# Shaping a nanobody against PilP

A phenylalanine on a β-strand marks the binding site considered here on PilP, a pilus assembly protein from Rhodobacterales. The binder was a 125-residue nanobody. All structures and outcomes were computed rather than measured, with each mutation's effect inferred from a model of the complex.

Target sequence, possibly a single domain: MTQMNAGGTTPPNVASKATTRVPMSKNRPMVIGIFGPENDLTALVRLPGGKTTKVQRGERLTGKQVVRIDSEGLVLARGGREERLALP

Starting nanobody: QVQLQESGGGLVQAGGSLRLSCAASGRTFSILFMGWFRQAPGKEREFVATILWSADFTYYTDSVKGRFTISRDNAKNTVYLQMNSLKPDDTAVYYCAASLKPGVIQRPPSNWRYWGQGTQVTVSS

Predicted complex (target, then binder):
Amino acid sequence: MTQMNAGGTTPPNVASKATTRVPMSKNRPMVIGIFGPENDLTALVRLPGGKTTKVQRGERLTGKQVVRIDSEGLVLARGGREERLALP
Amino acid sequence: QVQLQESGGGLVQAGGSLRLSCAASGRTFSILFMGWFRQAPGKEREFVATILWSADFTYYTDSVKGRFTISRDNAKNTVYLQMNSLKPDDTAVYYCAASLKPGVIQRPPSNWRYWGQGTQVTVSS
């Protein structure tokens, strides 16, 4: 059993480090980890507010559906349009 | 630079427990993930567990789930691996590792920039 605790500690602090640069879009989530077996990958994502969440294929992220996860990132879709979030 | 030093290895009987520590020093603010790997004689180094340095995220290889717990004490820049219900198959050199960047976590070891020198864990039957 994986010991994952969504409880009380939220990583805050993109803001203090982000004051020196915003690499691309201030409202885009960032993929920070990819893990799991090749045919069942999970992405660990840091949201613009600094919250960290996990997503698998078929789940939603920022109102969009995760349609693929691979070793280089993930693909989101909404309304027939796809958007890639790559590992940085 | 980040330096890692493990401690807590040793000889223990099957069914026993052991707690490993990994003290990090240097530019520890740059760490994104800390993790444990192990290498048994004649085998490749394999992923055991990881923890996100600044948030509540852990991930374990299947063979240790429910028996091993990774945790951290950021004030001491230290990560722990509590190993319970140990089996002879857990015998290995255990390595602490740190990753400074996003990536595929449990594969391969090349995704991990900094390594300790390892601590031997031997589980006797």

Numbering runs sequentially along each chain, not by an antibody scheme. Initially, the nanobody's CDR3 loop hydrogen-bonded to the backbone of the strand carrying PilP's Phe35, while CDR1 and CDR2 supplied hydrophobic contacts. Each step mutated the baseline, the best design so far, and was compared with it. Target residues are marked as PilP's; all others are the nanobody's.

## Step 1

Ser99→Ala + Arg107→Asn changed CDR3 residues that had no steady hold on PilP. The pair was predicted to improve binding and became the baseline. Neither replacement made a lasting contact, but Phe33 and Thr50 now met PilP's Phe35, while Ile105 left PilP's Gly33. The benefit was probably indirect and could belong to either mutation.

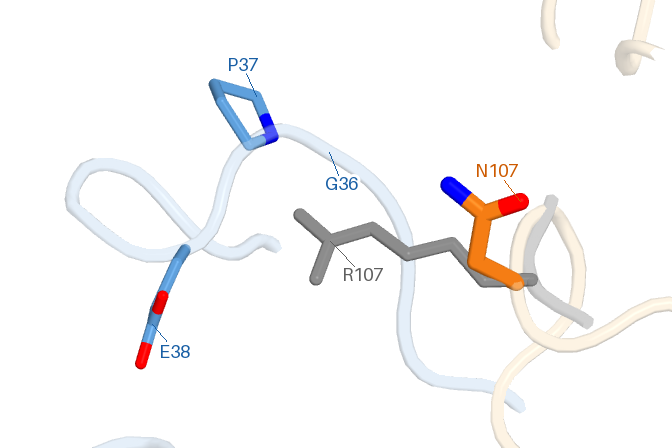
Arg107→Asn near PilP's Gly36, Pro37 and Glu38, with the old side chain gray, the new one orange and target residues blue. Each close-up shows one of several predicted models, with close polar atoms joined by dashes; the text goes by what most predictions agree on, which may be fewer bonds.

## Step 2

Tyr59→Thr + Pro102→Asp replaced a CDR2 ring lying against PilP's Phe35 and Gly36 and a CDR3 ring against PilP's Ile32 and Pro88. Predicted affinity fell sharply. The variant could not be placed reliably, so its contacts were unknown; lost nonpolar surface at either position may have been responsible.

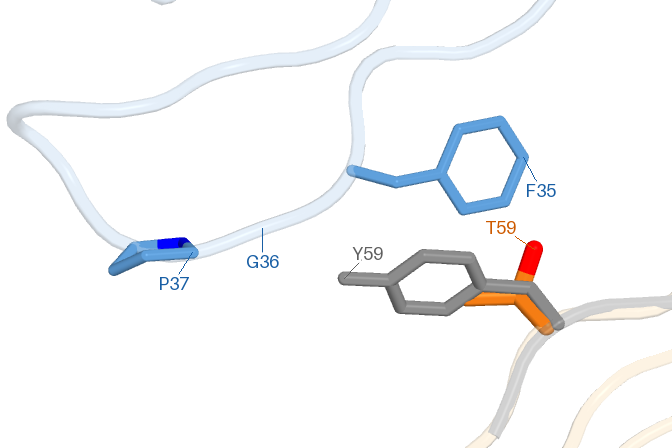
Tyr59→Thr, laid onto the earlier pose, near PilP's Phe35, Gly36 and Pro37.

## Step 3

Gln106→Asp altered a CDR3 residue that touched PilP's Phe35 and Gly36 and hydrogen-bonded to the latter's backbone. It was predicted to strengthen binding greatly and was carried forward. Aspartate kept the hydrogen bond and the contact with PilP's Phe35, although Phe33 and Thr50 withdrew from that ring. A short, charged side chain may accept a backbone hydrogen bond more firmly, with less flexibility to surrender.

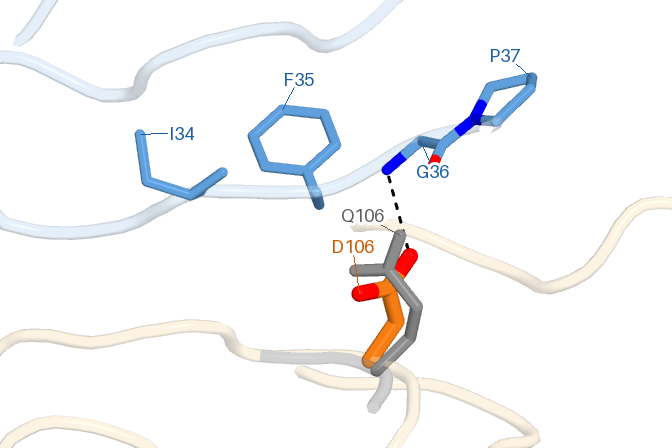
Gln106→Asp beside PilP's Ile34, Phe35, Gly36 and Pro37.

## Step 4

Ile105→Val + Asp106→Gln changed neighbors that both rested on PilP's Phe35 and hydrogen-bonded to PilP's Ile34 and Gly36, respectively. The variant underperformed badly in silico, although those interactions survived. Undoing step 3 could explain the loss by itself, leaving valine's effect unknown.

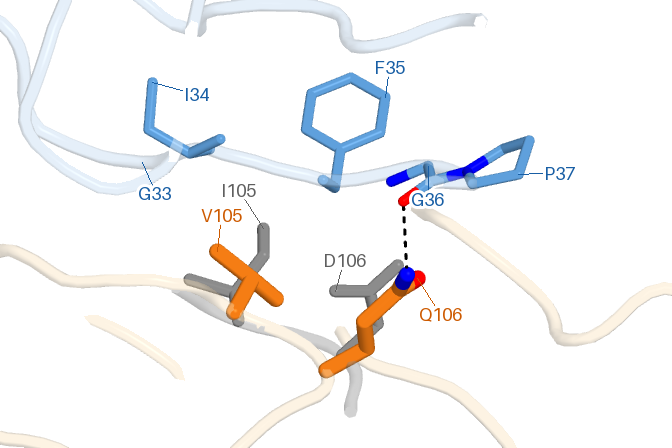
Ile105→Val + Asp106→Gln along PilP's Gly33 through Pro37.

## Step 5

Asp106→Gly removed the side chain beside PilP's Phe35 and Gly36. This was computed to be unfavorable. Glycine made no steady contact, and Val104 lost PilP's Ile34. Extra packing by Phe33, Thr50 and Leu52 apparently could not make up for the aspartate.

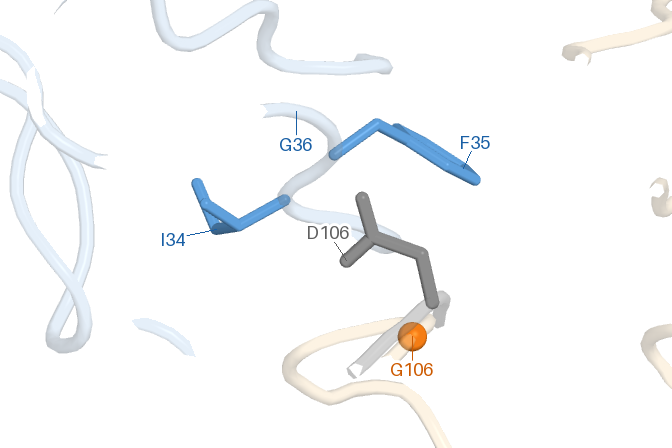
Asp106→Gly beside PilP's Ile34, Phe35 and Gly36.

## Step 6

Ile105→Val + Asp106→Asn revisited the neighbors on PilP's Phe35 that bonded to its Ile34 and Gly36. Binding was predicted to weaken greatly. Their contacts persisted, and Leu52 even gained PilP's Leu44 and Thr52. Asparagine resembles aspartate but is neutral, so charge may matter, though valine's smaller size could also be responsible.

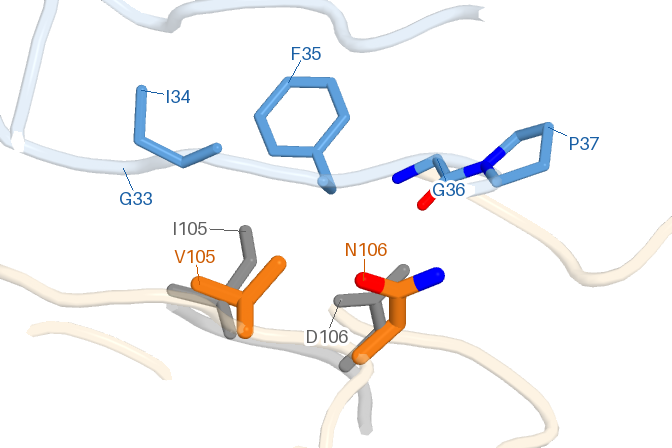
Ile105→Val + Asp106→Asn along PilP's Gly33 through Pro37.

## Step 7

Leu52→Ile + Asp106→Leu changed a CDR2 contact with PilP's Ile32 and the aspartate bonded to PilP's Gly36. Predicted affinity fell steeply. Ile52 switched to PilP's Leu44, while Leu106 lay against PilP's Gly36 and Pro37 without the hydrogen bond. Either change could have outweighed the packing gained elsewhere.

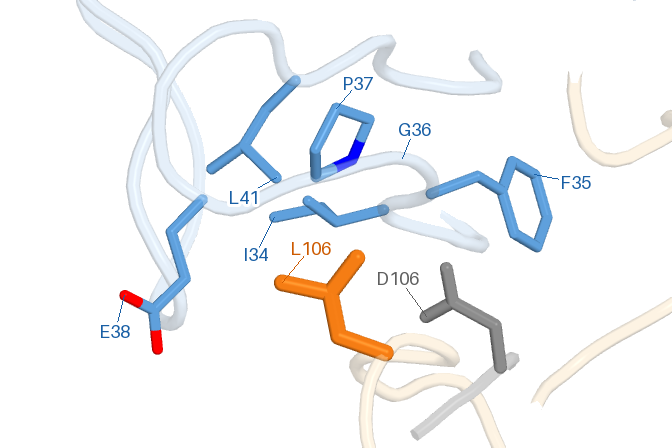
Asp106→Leu near PilP's Ile34 through Glu38 and Leu41.

## Step 8

Phe33→Leu + Phe57→Arg replaced the CDR1 ring on PilP's Ile32 and Leu44 and the CDR2 ring on PilP's Phe35, Leu44 and Lys54. The pair was predicted to impair binding severely, and no trustworthy arrangement emerged. Reduced hydrophobic cover or repulsion between arginine and PilP's Lys54 were plausible causes.

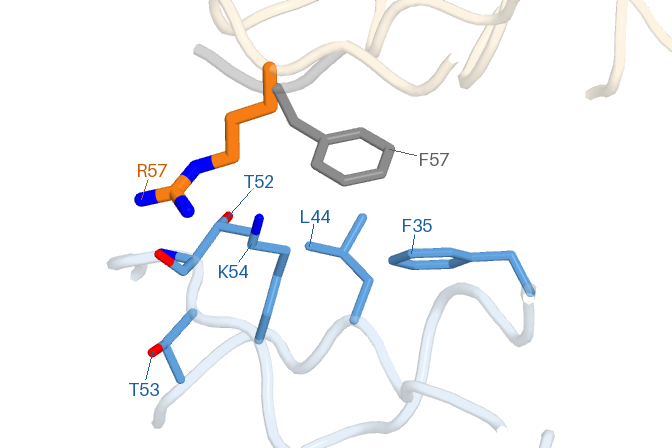
Phe57→Arg, laid onto the earlier pose, near PilP's Phe35, Leu44 and Thr52 through Lys54.

## Step 9

Tyr59→Glu + Gly103→Lys altered a ring on PilP's Phe35 and a CDR3 glycine whose backbone bonded to PilP's Ile32 and Ile34. The result was computed to be strongly unfavorable. Glu59 still touched PilP's Phe35 and formed a salt bridge with PilP's Lys54, but Lys103 lost the bond to PilP's Ile32. The new ion pair apparently could not offset the missing ring, the weaker strand pairing, or both.

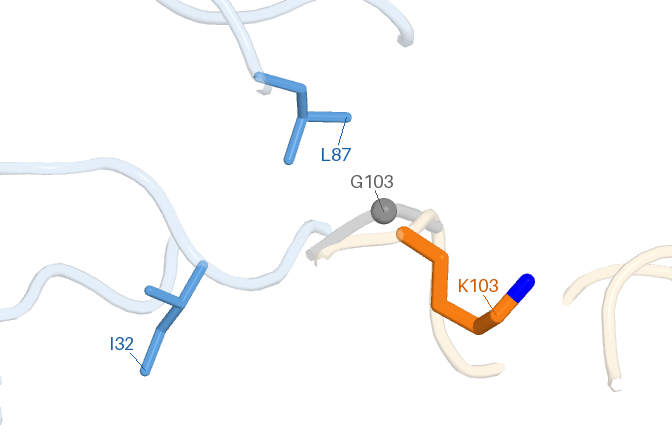
Gly103→Lys near PilP's Ile32 and Leu87.

## Step 10

Pro109→Asn changed a CDR3 residue with no lasting target contact. It outperformed the baseline in silico and replaced it. Asparagine also made no steady contact, though Leu52 gained PilP's Thr52. Removing proline's constraint may have let the loop settle, but the contacts offered no clear explanation.

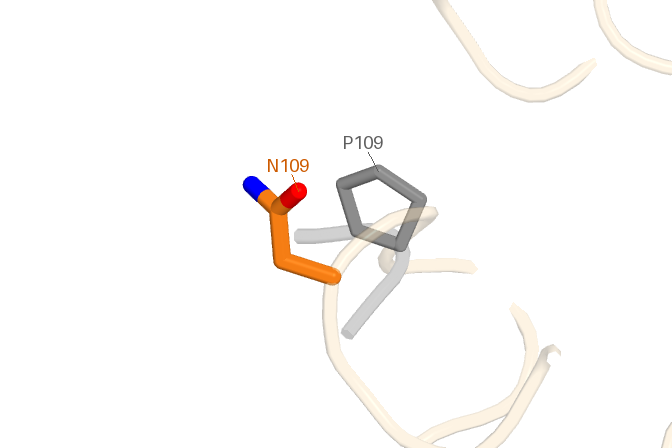
Pro109→Asn, with no target residue close enough to be drawn.

## Step 11

Asp106→Trp exchanged the residue at PilP's Phe35 and Gly36 for a large aromatic. A large drop in affinity was predicted. Tryptophan still hydrogen-bonded to PilP's Gly36, as Tyr59 now did, but Phe57 lost PilP's Lys54 and Val104 lost PilP's Ile34. Its bulk may have disturbed the surrounding fit.

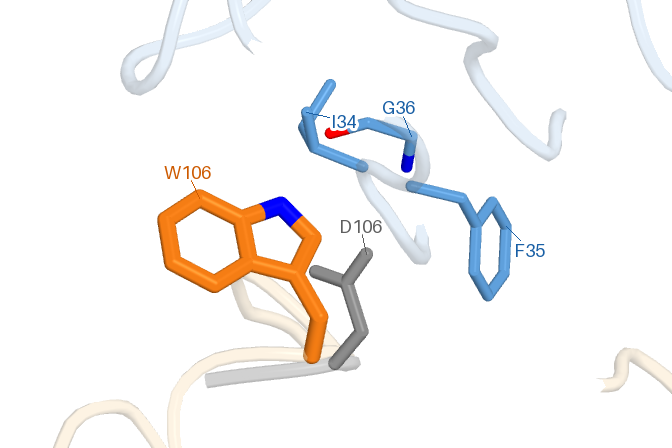
Asp106→Trp beside PilP's Ile34, Phe35 and Gly36.

## Step 12

Phe33→Glu + Asp106→Glu replaced the ring on PilP's Ile32 and Leu44 and lengthened the acid at PilP's Gly36. The design underperformed heavily in silico. Glu106 kept aspartate's contacts, but Glu33 made no steady ones, the nanobody shifted, and Gly103 lost its bond to PilP's Ile32. Charge probably suited the hydrophobic patch poorly, although the longer acid could have contributed.

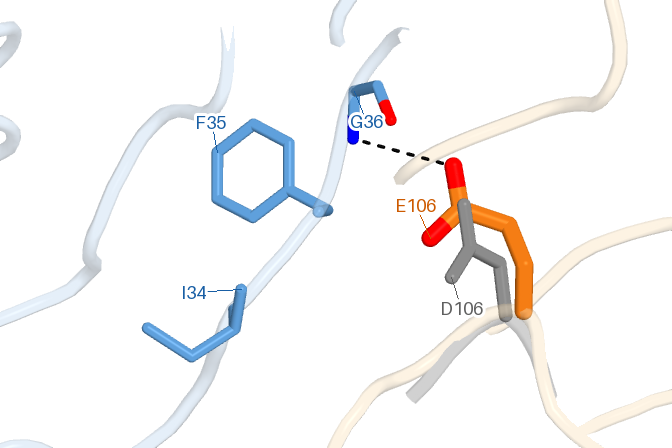
Asp106→Glu beside PilP's Ile34, Phe35 and Gly36, with the old binder laid onto the new pose.

## Step 13

Asp106→Tyr again changed the residue touching PilP's Phe35 and bonded to its Gly36. This was predicted to weaken binding. Tyrosine spread across PilP's Ile34, Phe35, Gly36, Glu38 and Leu41 but lacked the hydrogen bond. The nanobody moved, and Leu52 lost its contacts. Broader packing seemed a poor trade for a compact polar anchor.

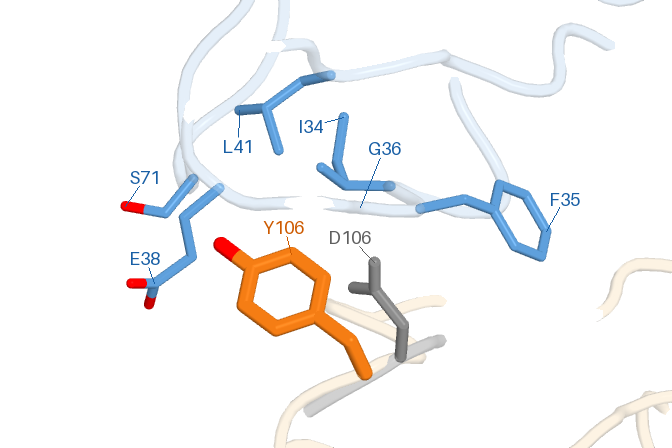
Asp106→Tyr among PilP's Ile34, Phe35, Gly36, Glu38, Leu41 and Ser71, with the old binder laid onto the new pose.

## Step 14

Phe33→Pro replaced the ring covering PilP's Ile32 and Leu44. On its own, it was predicted to impair binding greatly. Proline made no steady contact, the pose changed, and Gly103's bond to PilP's Ile32 disappeared again. Phenylalanine may help seat CDR3, though proline could also have distorted the backbone.

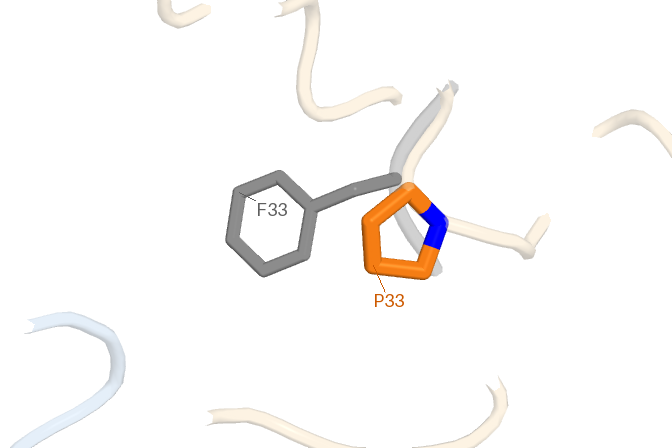
Phe33→Pro, with the old binder laid onto the new pose and no target residue close enough to be drawn.

## Step 15

Val104→Tyr enlarged a CDR3 side chain resting on PilP's Ile34 and Ser71. Predicted affinity fell. Tyrosine touched the same residues, so the contacts did not reveal why; the site may prefer something compact.

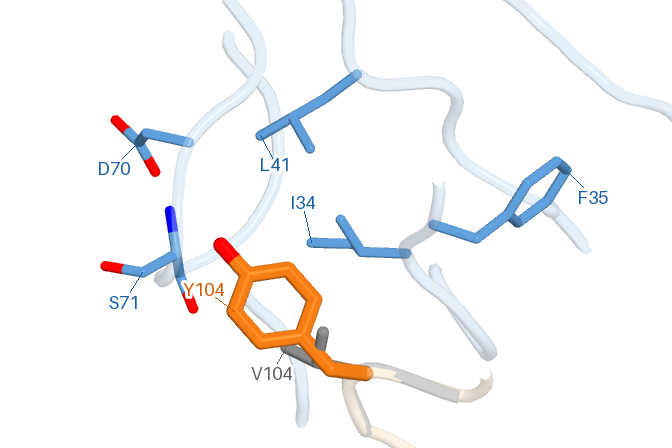
Val104→Tyr near PilP's Ile34, Phe35, Leu41, Asp70 and Ser71.

## Step 16

Gly103→Asp added a side chain where the backbone paired with PilP's Ile32 and Ile34. The mutation was computed to be unfavorable. Like the oppositely charged lysine, aspartate lost the bond to PilP's Ile32, suggesting that full pairing depends on glycine's small size or backbone freedom.

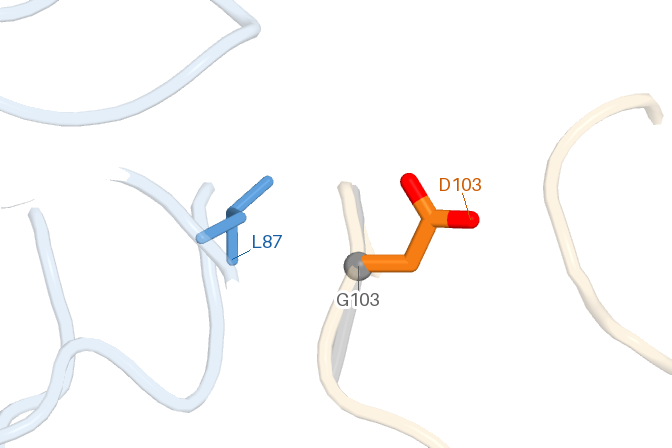
Gly103→Asp near PilP's Leu87.

## Step 17

Phe33→Met + Pro102→Tyr changed residues that flanked PilP's Ile32 and also touched PilP's Leu44 and Pro88, respectively. The pair underperformed in silico. Tyrosine preserved proline's contacts, whereas methionine made no steady ones and Gly103 again lost its bond to PilP's Ile32. This echoed steps 12 and 14, without clearing tyrosine.

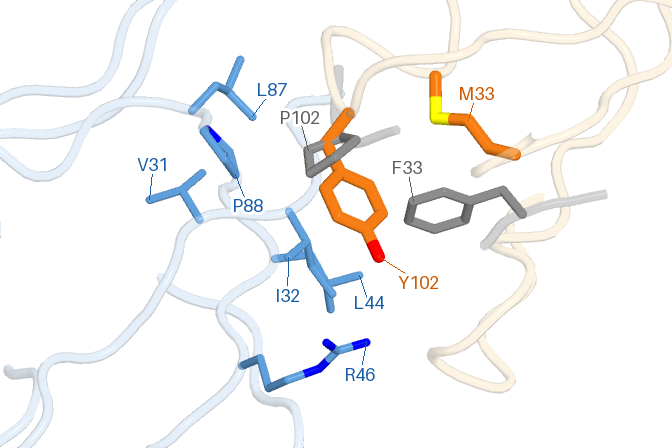
Phe33→Met + Pro102→Tyr near PilP's Val31, Ile32, Leu44, Arg46, Leu87 and Pro88.

## Step 18

Phe57→Leu + Val104→Asp replaced the ring on PilP's Phe35, Leu44 and Lys54 and the valine on PilP's Ile34 and Ser71. Binding was predicted to weaken substantially. Leucine reached only PilP's Thr52, and aspartate merely grazed valine's former partners. Lost hydrophobic packing at either site was the likely cause.

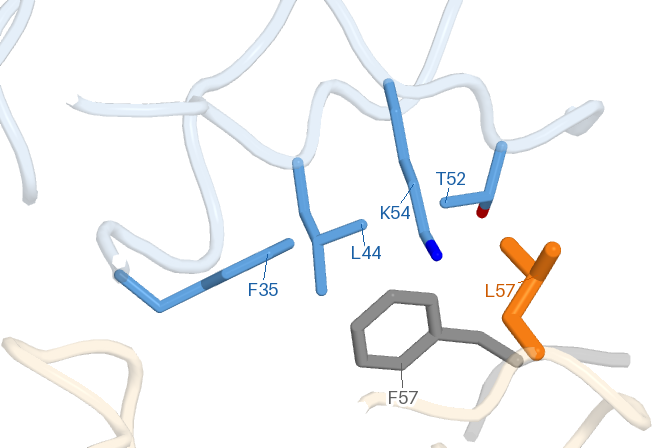
Phe57→Leu near PilP's Phe35, Leu44, Thr52 and Lys54.

## The final design

The best design came from step 10 and carried Ser99→Ala + Gln106→Asp + Arg107→Asn + Pro109→Asn. It far outperformed the starting nanobody in silico, with a confidently modelled interface.

Final nanobody: QVQLQESGGGLVQAGGSLRLSCAASGRTFSILFMGWFRQAPGKEREFVATILWSADFTYYTDSVKGRFTISRDNAKNTVYLQMNSLKPDDTAVYYCAAALKPGVIDNPNSNWRYWGQGTQVTVSS

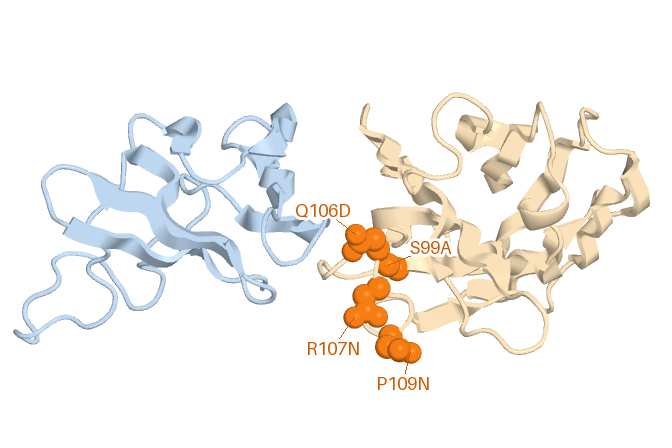
The final complex, with PilP pale blue, the nanobody pale orange and side chains that differ from the start as orange spheres.

## What PilP wants from a binder

The predictions favored a CDR3 paired with PilP's strand at Ile32 and Ile34, through glycine at 103 and the backbone of Ile105. They also favored compact, nonpolar valine at 104 and, most clearly, aspartate at 106, bonded to the backbone of PilP's Gly36.

Around this core, the best models kept Phe33 over PilP's Ile32 and Leu44, with Phe57, Tyr59 and Ile105 against PilP's Phe35, and Leu52 and Pro102 beside PilP's Ile32. Of these, only Phe33 was mutated alone, so support for the others was weaker. The remaining predicted gains came from CDR3 positions without steady target contact.

The predictions argued against adding a side chain at 103, putting bulky rings at 104 or 106, and shrinking or charging the hydrophobic contacts, even in exchange for a salt bridge.